Interviewer: The target is a protein annotated as a predicted transcriptional regulator, or possibly one domain of it.

Its sequence is: MPDNKSLKPTESELEILQVLWDKGNATVREVHENLLTFKDVGYTTTLKLMQIMNEKGLVKRNDSFRTHIYKAAVNKEVTQKYMLNKFVSNLFGGSSSQLVMQALGDGKVTPEELDEIQSMLDQLKKKD

The starting design, a 75-residue minibinder, is: SLSPAGRAKAKRRARFALRILGRIKAKVREVLAEVAEAEAEAGGETEEIREIRHDHRLNLLFFDYHERKAYKILQ

Here is the predicted structure of the unmutated complex.
Amino acid sequence: MPDNKSLKPTESELEILQVLWDKGNATVREVHENLLTFKDVGYTTTLKLMQIMNEKGLVKRNDSFRTHIYKAAVNKEVTQKYMLNKFVSNLFGGSSSQLVMQALGDGKVTPEELDEIQSMLDQLKKKD
Amino acid sequence: SLSPAGRAKAKRRARFALRILGRIKAKVREVLAEVAEAEAEAGGETEEIREIRHDHRLNLLFFDYHERKAYKILQ
Repeated sequence: MPDNKSLKPTESELEILQVLWDKGNATVREVHENLLTFKDVGYTTTLKLMQIMNEKGLVKRNDSFRTHIYKAAVNKEVTQKYMLNKFVSNLFGGSSSQLVMQALGDGKVTPEELDEIQSMLDQLKKKD
Repeated sequence: SLSPAGRAKAKRRARFALRILGRIKAKVREVLAEVAEAEAEAGGETEEIREIRHDHRLNLLFFDYHERKAYKILQ
């Protein structure tokens, strides 16, 4: 689990991590091309951010080739769980049941959706 | 190479995920509006306000990521 505030990414860093989590390994060009599908960002800005992220330990750079290849150095599920726990704490007073009630609040839940919710609850119980 | 039944199930799960994420994002936007209101009343941003805003914006990016995956399934 990340327990150091220095490992919390900025918004731009998280966007880059999400590309790397999906691709596994990517060059700066591949990351930049993906970012352009939803934001206006320069190649040089992306390059500098990824170099800084390597220095911070958020990504790892492979220098074996002329074109550097990057991968995420932080685990997606761990990072997501950390942010979700903070979200639940800040918004619902630490109550997961209130999060579930807000998500279900319109009452239009199909039997299939109820089964999926039950499965998620069962997974949470196993972690106890 | 999902079967027609497997594809239909995946699409139902994707639509459910999008509905859940939409409601959660609406709640986050309500909080961000309250934070903006508090900032105006205080006459500027505090460190607490900045941290809350940053955390909620990161959560929105995680929700956007999952929405993109759900939309791909519905295509």

Where does the binder sit?

Designer: Its two helices lie across a mostly helical surface, where nonpolar target residues such as Leu14, Met83, Phe87 and Leu99 are flanked by charged ones. All structures and binding effects here come from computation, not measurement.

Interviewer: The first mutation is Phe62 to Met, in the binder's second helix, where the ring touches target Leu14, Trp21, Thr79, Gln80 and Met83. Is it worth synthesizing for tighter binding?

Designer: Likely yes, by the prediction, so it carries forward. Methionine touches fewer target residues, keeping Gln80 and Met83 and adding Leu84. A flexible chain may fit here more easily than a rigid ring.

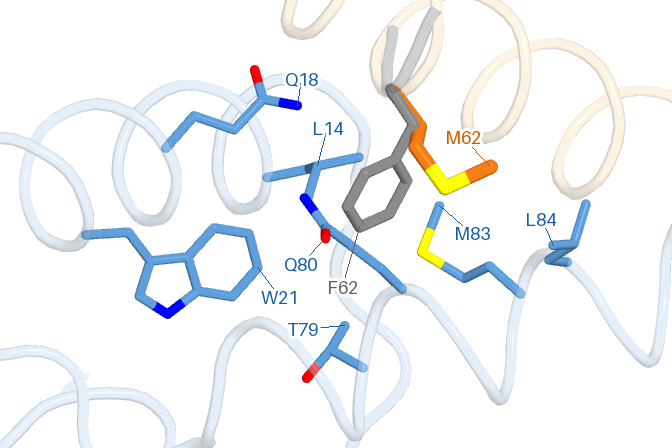
Phe62 to Met, with the old side chain gray, the new one orange and target residues, including Gln80, Met83 and Leu84, blue. Here and below, any dashes link polar atoms that lie close in one sampled model; only those that persist from model to model count as bonds in the text.

Interviewer: Binder Phe63 rests against target Phe87. Does binding get worse or better with Phe63 to Lys?

Designer: Far worse, the prediction says. No reliable bound arrangement emerges, plausibly because a charged side chain is a poor partner for this nonpolar patch.

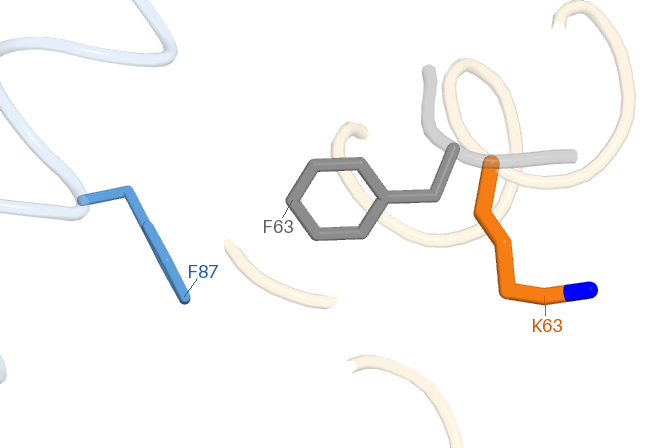
Phe63 to Lys, overlaid on the earlier design's pose beside target Phe87.

Interviewer: Binder Arg57 forms a salt bridge with target Glu11. Does Arg57 to Glu retain less affinity than the best design so far?

Designer: Yes, it is predicted to retain less. The glutamate still lies against Glu11, so repulsion probably replaces attraction.

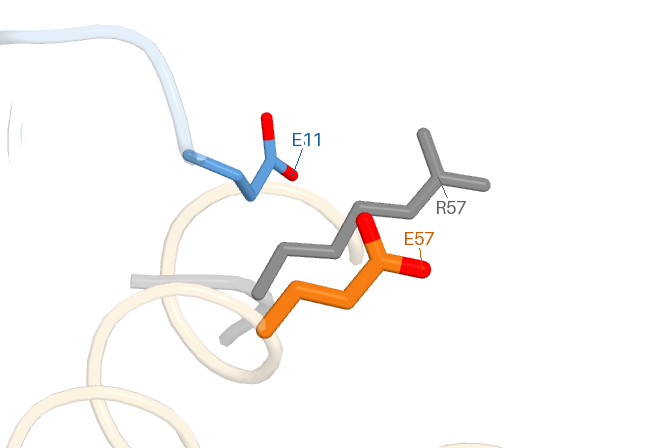
Arg57 to Glu beside target Glu11.

Interviewer: Binder Met62 meets target Gln80, Met83 and Leu84. Can Met62 to His be regarded as beneficial?

Designer: No, it is computed to be detrimental. Histidine keeps the first two contacts but loses Leu84, again suggesting that a pliable nonpolar chain suits this spot better than a ring.

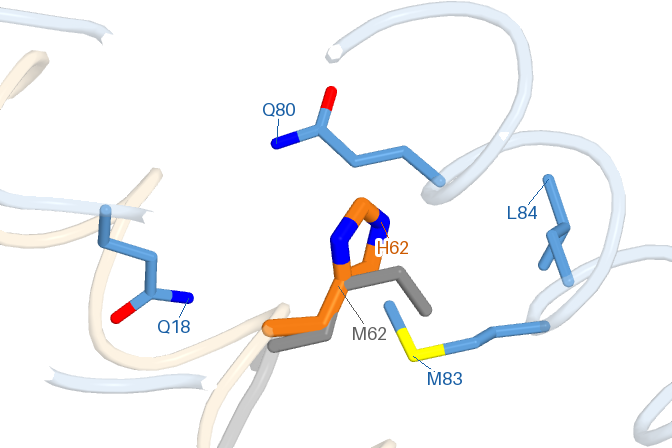
Met62 to His with target Gln80, Met83 and Leu84.

Interviewer: Binder Tyr65 touches target Gln18, Asp22 and Lys76, hydrogen-bonding to Asp22. Is Tyr65 to Gln worth making?

Designer: No, it is expected to bind far worse. The variant has no dependable placement on the target. Glutamine can form hydrogen bonds too, so the missing ring may be the problem.

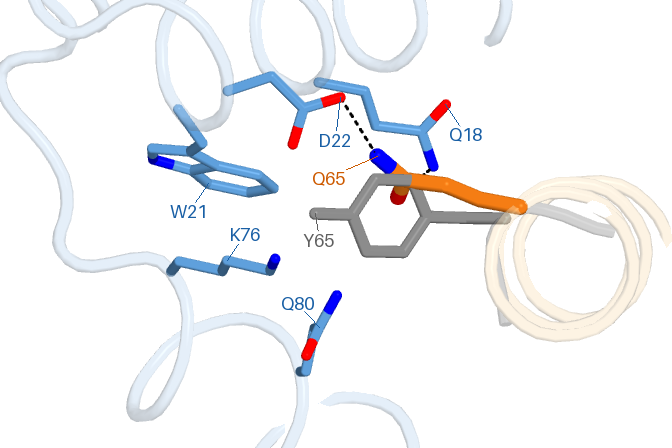
Tyr65 to Gln near target Gln18, Asp22 and Lys76.

Interviewer: Binder His54 lies against Lys8 and Thr10 in a target loop and hydrogen-bonds to the backbone of its Pro9. Is binding worse or better with His54 to Ile?

Designer: Worse, according to the model. Isoleucine only grazes Lys8, and its side chain cannot make that hydrogen bond, which likely explains the drop.

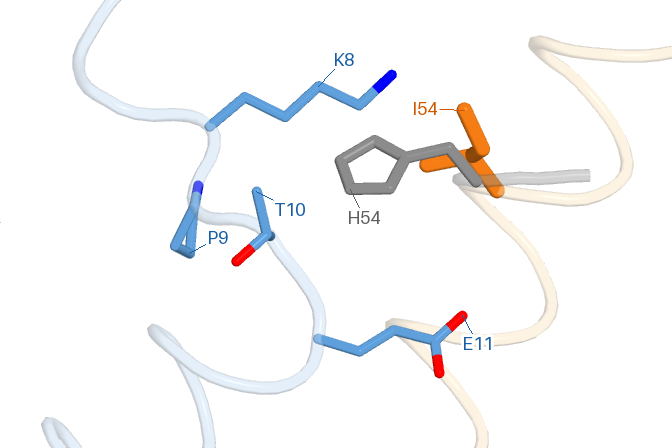
His54 to Ile beside target Lys8, Pro9 and Thr10.

Interviewer: Phe63 to Arg replaces the binder ring that touches target Phe87. Does this variant retain less affinity?

Designer: Yes, far less is predicted. As with lysine, no convincing complex forms, suggesting that this position needs nonpolar packing and tolerates positive charge poorly.

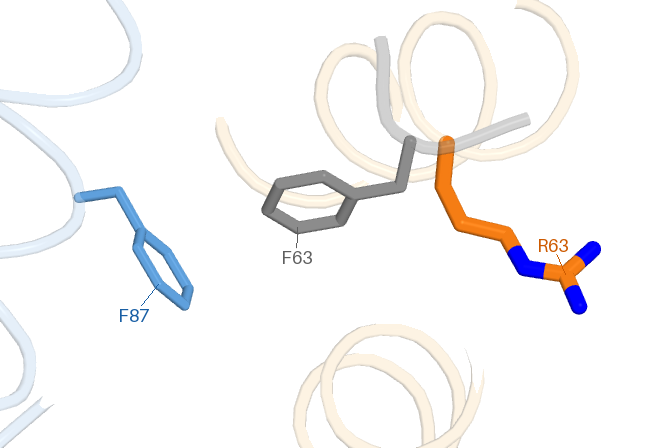
Phe63 to Arg, overlaid on the earlier design's pose beside target Phe87.

Interviewer: In the binder's first helix, Ile24 contacts target Phe87, Leu99 and Ala103. Is Ile24 to Phe beneficial for engaging the target?

Designer: Yes, it is predicted to help, and it joins Met62 in the best design so far. Phenylalanine meets the same three residues, and its larger ring probably fills the nonpolar space more completely.

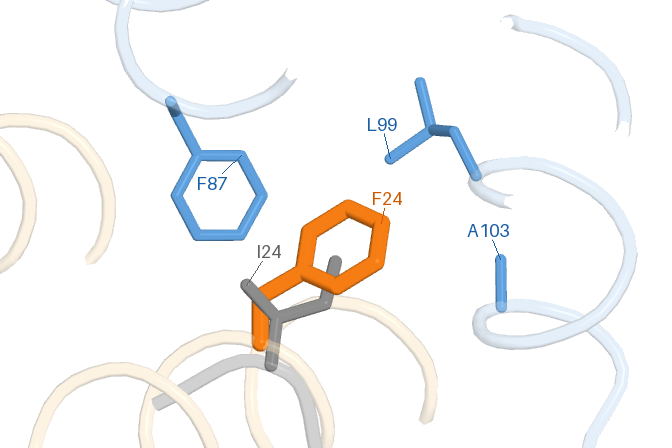
Ile24 to Phe among target Phe87, Leu99 and Ala103.

Interviewer: Binder Leu58 nestles against target Lys8, Glu11 and Leu14. Does Leu58 to Asn merit synthesis?

Designer: No, its computed binding is far worse. Asparagine keeps Leu14 and hydrogen-bonds to the target's Pro9 backbone, but the other packing goes, as does binder Asp55's salt bridge to Lys8. The new bond apparently cannot repay those losses.

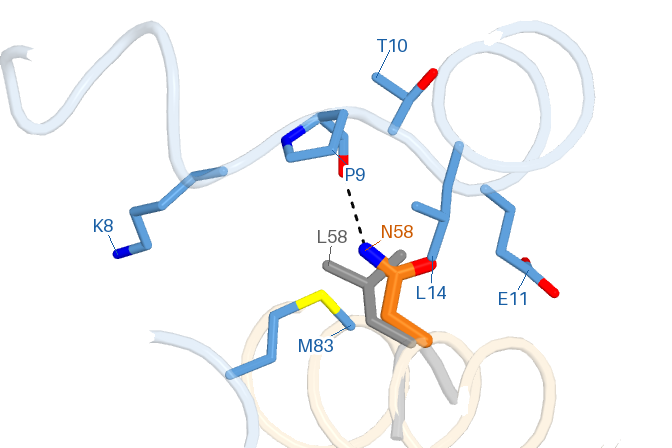
Leu58 to Asn with target Lys8, Pro9, Glu11 and Leu14.

Interviewer: Back at binder Tyr65, against target Gln18, Asp22 and Lys76, does Tyr65 to His make binding worse or better?

Designer: Most likely neither, by the prediction, so tyrosine stays. Histidine preserves the Gln18 contact and the hydrogen bond to Asp22. Given the glutamine result, a ring that can donate a hydrogen bond seems to be what counts.

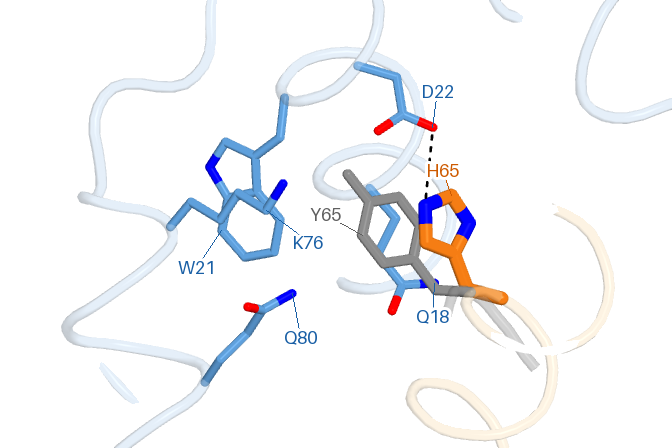
Tyr65 to His near target Gln18, Asp22 and Lys76.

Interviewer: Binder Asp55 makes salt bridges with target Lys8 and Lys86. Does Asp55 to Leu hold less affinity than the best design so far?

Designer: Yes, its modelled affinity is lower. Leucine touches Lys86 but can pair with neither charge, which is the likely cost.

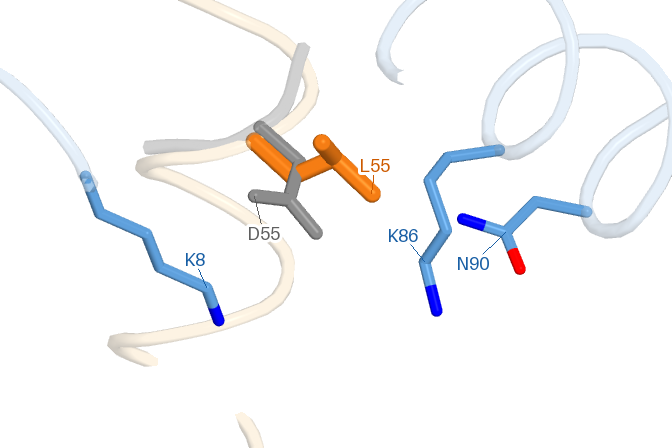
Asp55 to Leu with target Lys8, Lys86 and Asn90.

Interviewer: Binder Leu61 touches target Glu11, Leu14 and Glu15, and its backbone hydrogen-bonds to target Gln18. Can Leu61 to Trp be counted as beneficial?

Designer: No, it is predicted to be severely detrimental. No trustworthy bound structure results, perhaps because tryptophan is too bulky to fit against this target helix.

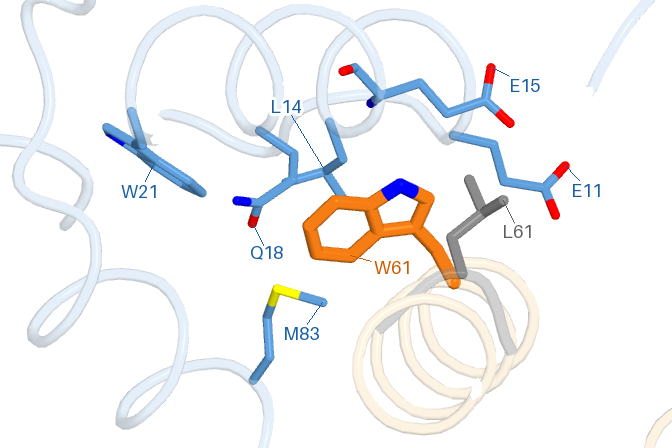
Leu61 to Trp near target Glu11, Leu14, Glu15 and Gln18.

Interviewer: His54 to Phe replaces the binder histidine that touches target Lys8 and bonds to the Pro9 backbone. Is it worth synthesizing?

Designer: No, binding is expected to be far worse. The ring lies against target Lys8 and Thr10 but, like isoleucine, offers no hydrogen bond. Packing alone seems insufficient at this loop.

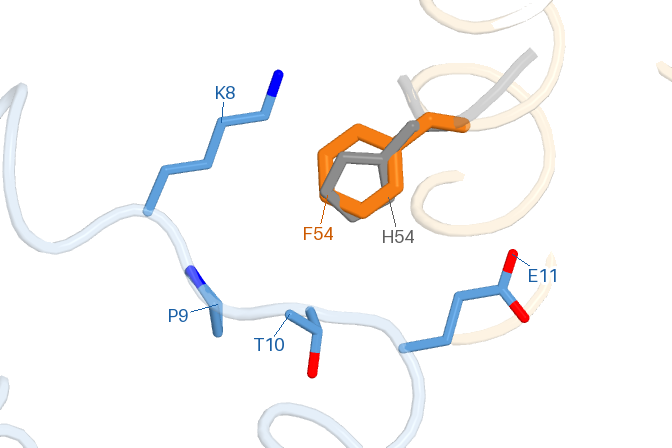
His54 to Phe beside target Lys8, Pro9 and Thr10.

Interviewer: Leu61 to Val shortens the binder side chain facing target Glu11, Leu14 and Glu15. Does binding get worse or better?

Designer: Better, the model indicates, and the mutation is kept. Valine retains Glu11, Leu14 and the backbone bond to target Gln18. Binder Tyr65 gains a hydrogen bond to target Lys76 and binder Arg68 reaches target Phe38, though binder Arg57 loses its salt bridge. A smaller residue may let the helix settle more comfortably.

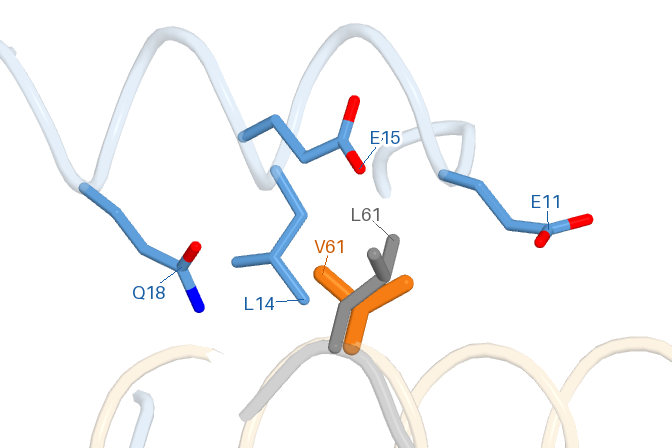
Leu61 to Val near target Glu11, Leu14, Glu15 and Gln18.

Interviewer: Binder Val28, in the first helix, touches target Phe87. Does Val28 to Thr retain less affinity?

Designer: No, predicted affinity is about the same, and valine stays. Threonine only brushes target Phe87 and Leu91, but its similar shape may be enough.

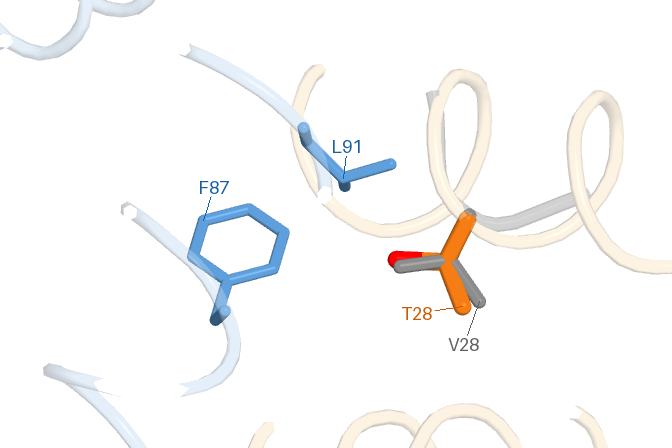
Val28 to Thr beside target Phe87 and Leu91.

Interviewer: Binder Phe16 lies against target Leu104, Glu113 and Ile117. Is Phe16 to Leu beneficial?

Designer: No, it is computed to be inconsequential, so phenylalanine remains. Leucine loses Leu104 but keeps the other two, suggesting that a ring is optional here.

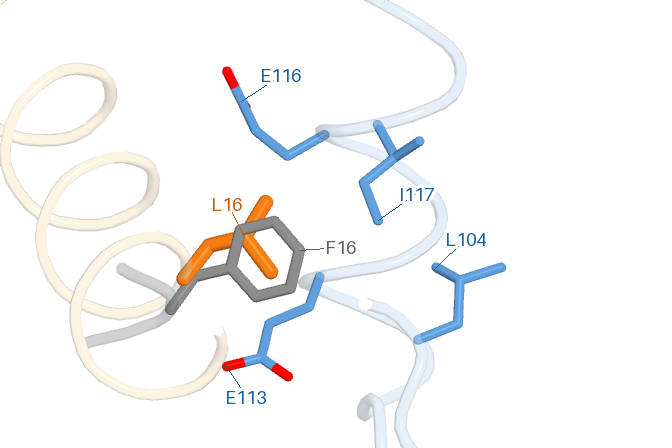
Phe16 to Leu with target Leu104, Glu113 and Ile117.

Interviewer: Binder Arg68 hydrogen-bonds to target Gln18 and leans on target Phe38. Is Arg68 to Asp worth making for tighter binding?

Designer: No, it is predicted to bind worse. Aspartate makes no lasting contact with the target, probably because it is too short to reach.

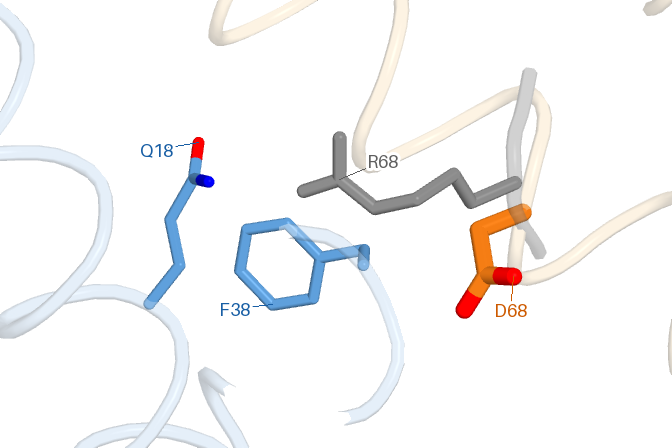
Arg68 to Asp with target Gln18 and Phe38.

Interviewer: Binder Val31 touches target Leu91. Does Val31 to Gly weaken or strengthen binding?

Designer: It strengthens the modelled binding and carries forward. Glycine hardly meets Leu91, but binder Arg23 and Phe24 gain contacts with target Gln102. Binder Asp55 gains a hydrogen bond to target Asn90, while its bridge to Lys86 and some other polar contacts go. Removing bulk may let the binder shift, though the contacts don't settle why that helps.

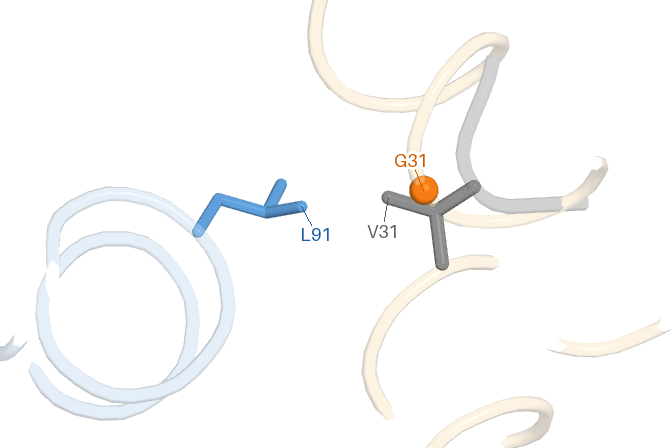
Val31 to Gly beside target Leu91.

Interviewer: Binder Ile52 just skims target Asn90. Does Ile52 to Leu retain less affinity than the best design so far?

Designer: No, it is expected to retain about the same, so isoleucine stays. Leucine rests more fully on Asn90 and binder Asp55 regains its bridge to target Lys86, yet the added contacts bring no clear gain.

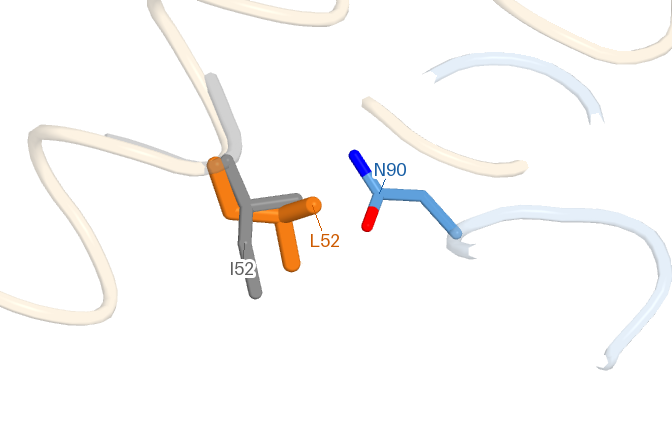
Ile52 to Leu beside target Asn90.

Interviewer: Which design comes out best overall?

Designer: The one combining Phe62 to Met, Ile24 to Phe, Leu61 to Val and Val31 to Gly. It is predicted to bind far better than the start, with a confidently modelled interface.

Its sequence is: SLSPAGRAKAKRRARFALRILGRFKAKVREGLAEVAEAEAEAGGETEEIREIRHDHRLNLVMFDYHERKAYKILQ

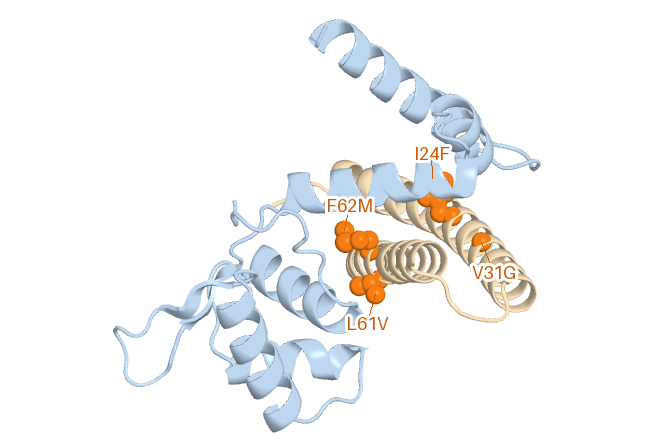
The final complex, with the target pale blue, the binder pale orange and side chains that differ from the start as orange spheres.

Interviewer: What does this target want from a binder?

Designer: The predictions favor nonpolar packing around target Phe87, supplied by binder Phe24 and Phe63, along with leucine at binder position 58 against target Leu14. Size matters nearby: the binder fares best with compact valine at 61, flexible methionine at 62 and glycine at 31.

Around that core, they favor matched polar groups on the binder: histidine at 54 for the target's Pro9 backbone, aspartate at 55 near target Lys8 and Lys86, a hydrogen-bonding ring at 65 for target Asp22, and arginine over an acidic residue at 57 and 68. Binder positions 16, 28 and 52 tolerate the conservative mutations tried. The things to avoid are positive charge at 63, a bulky ring at 61, a short polar residue at 58, losing the ring at 65, and purely nonpolar side chains at 54 or 55.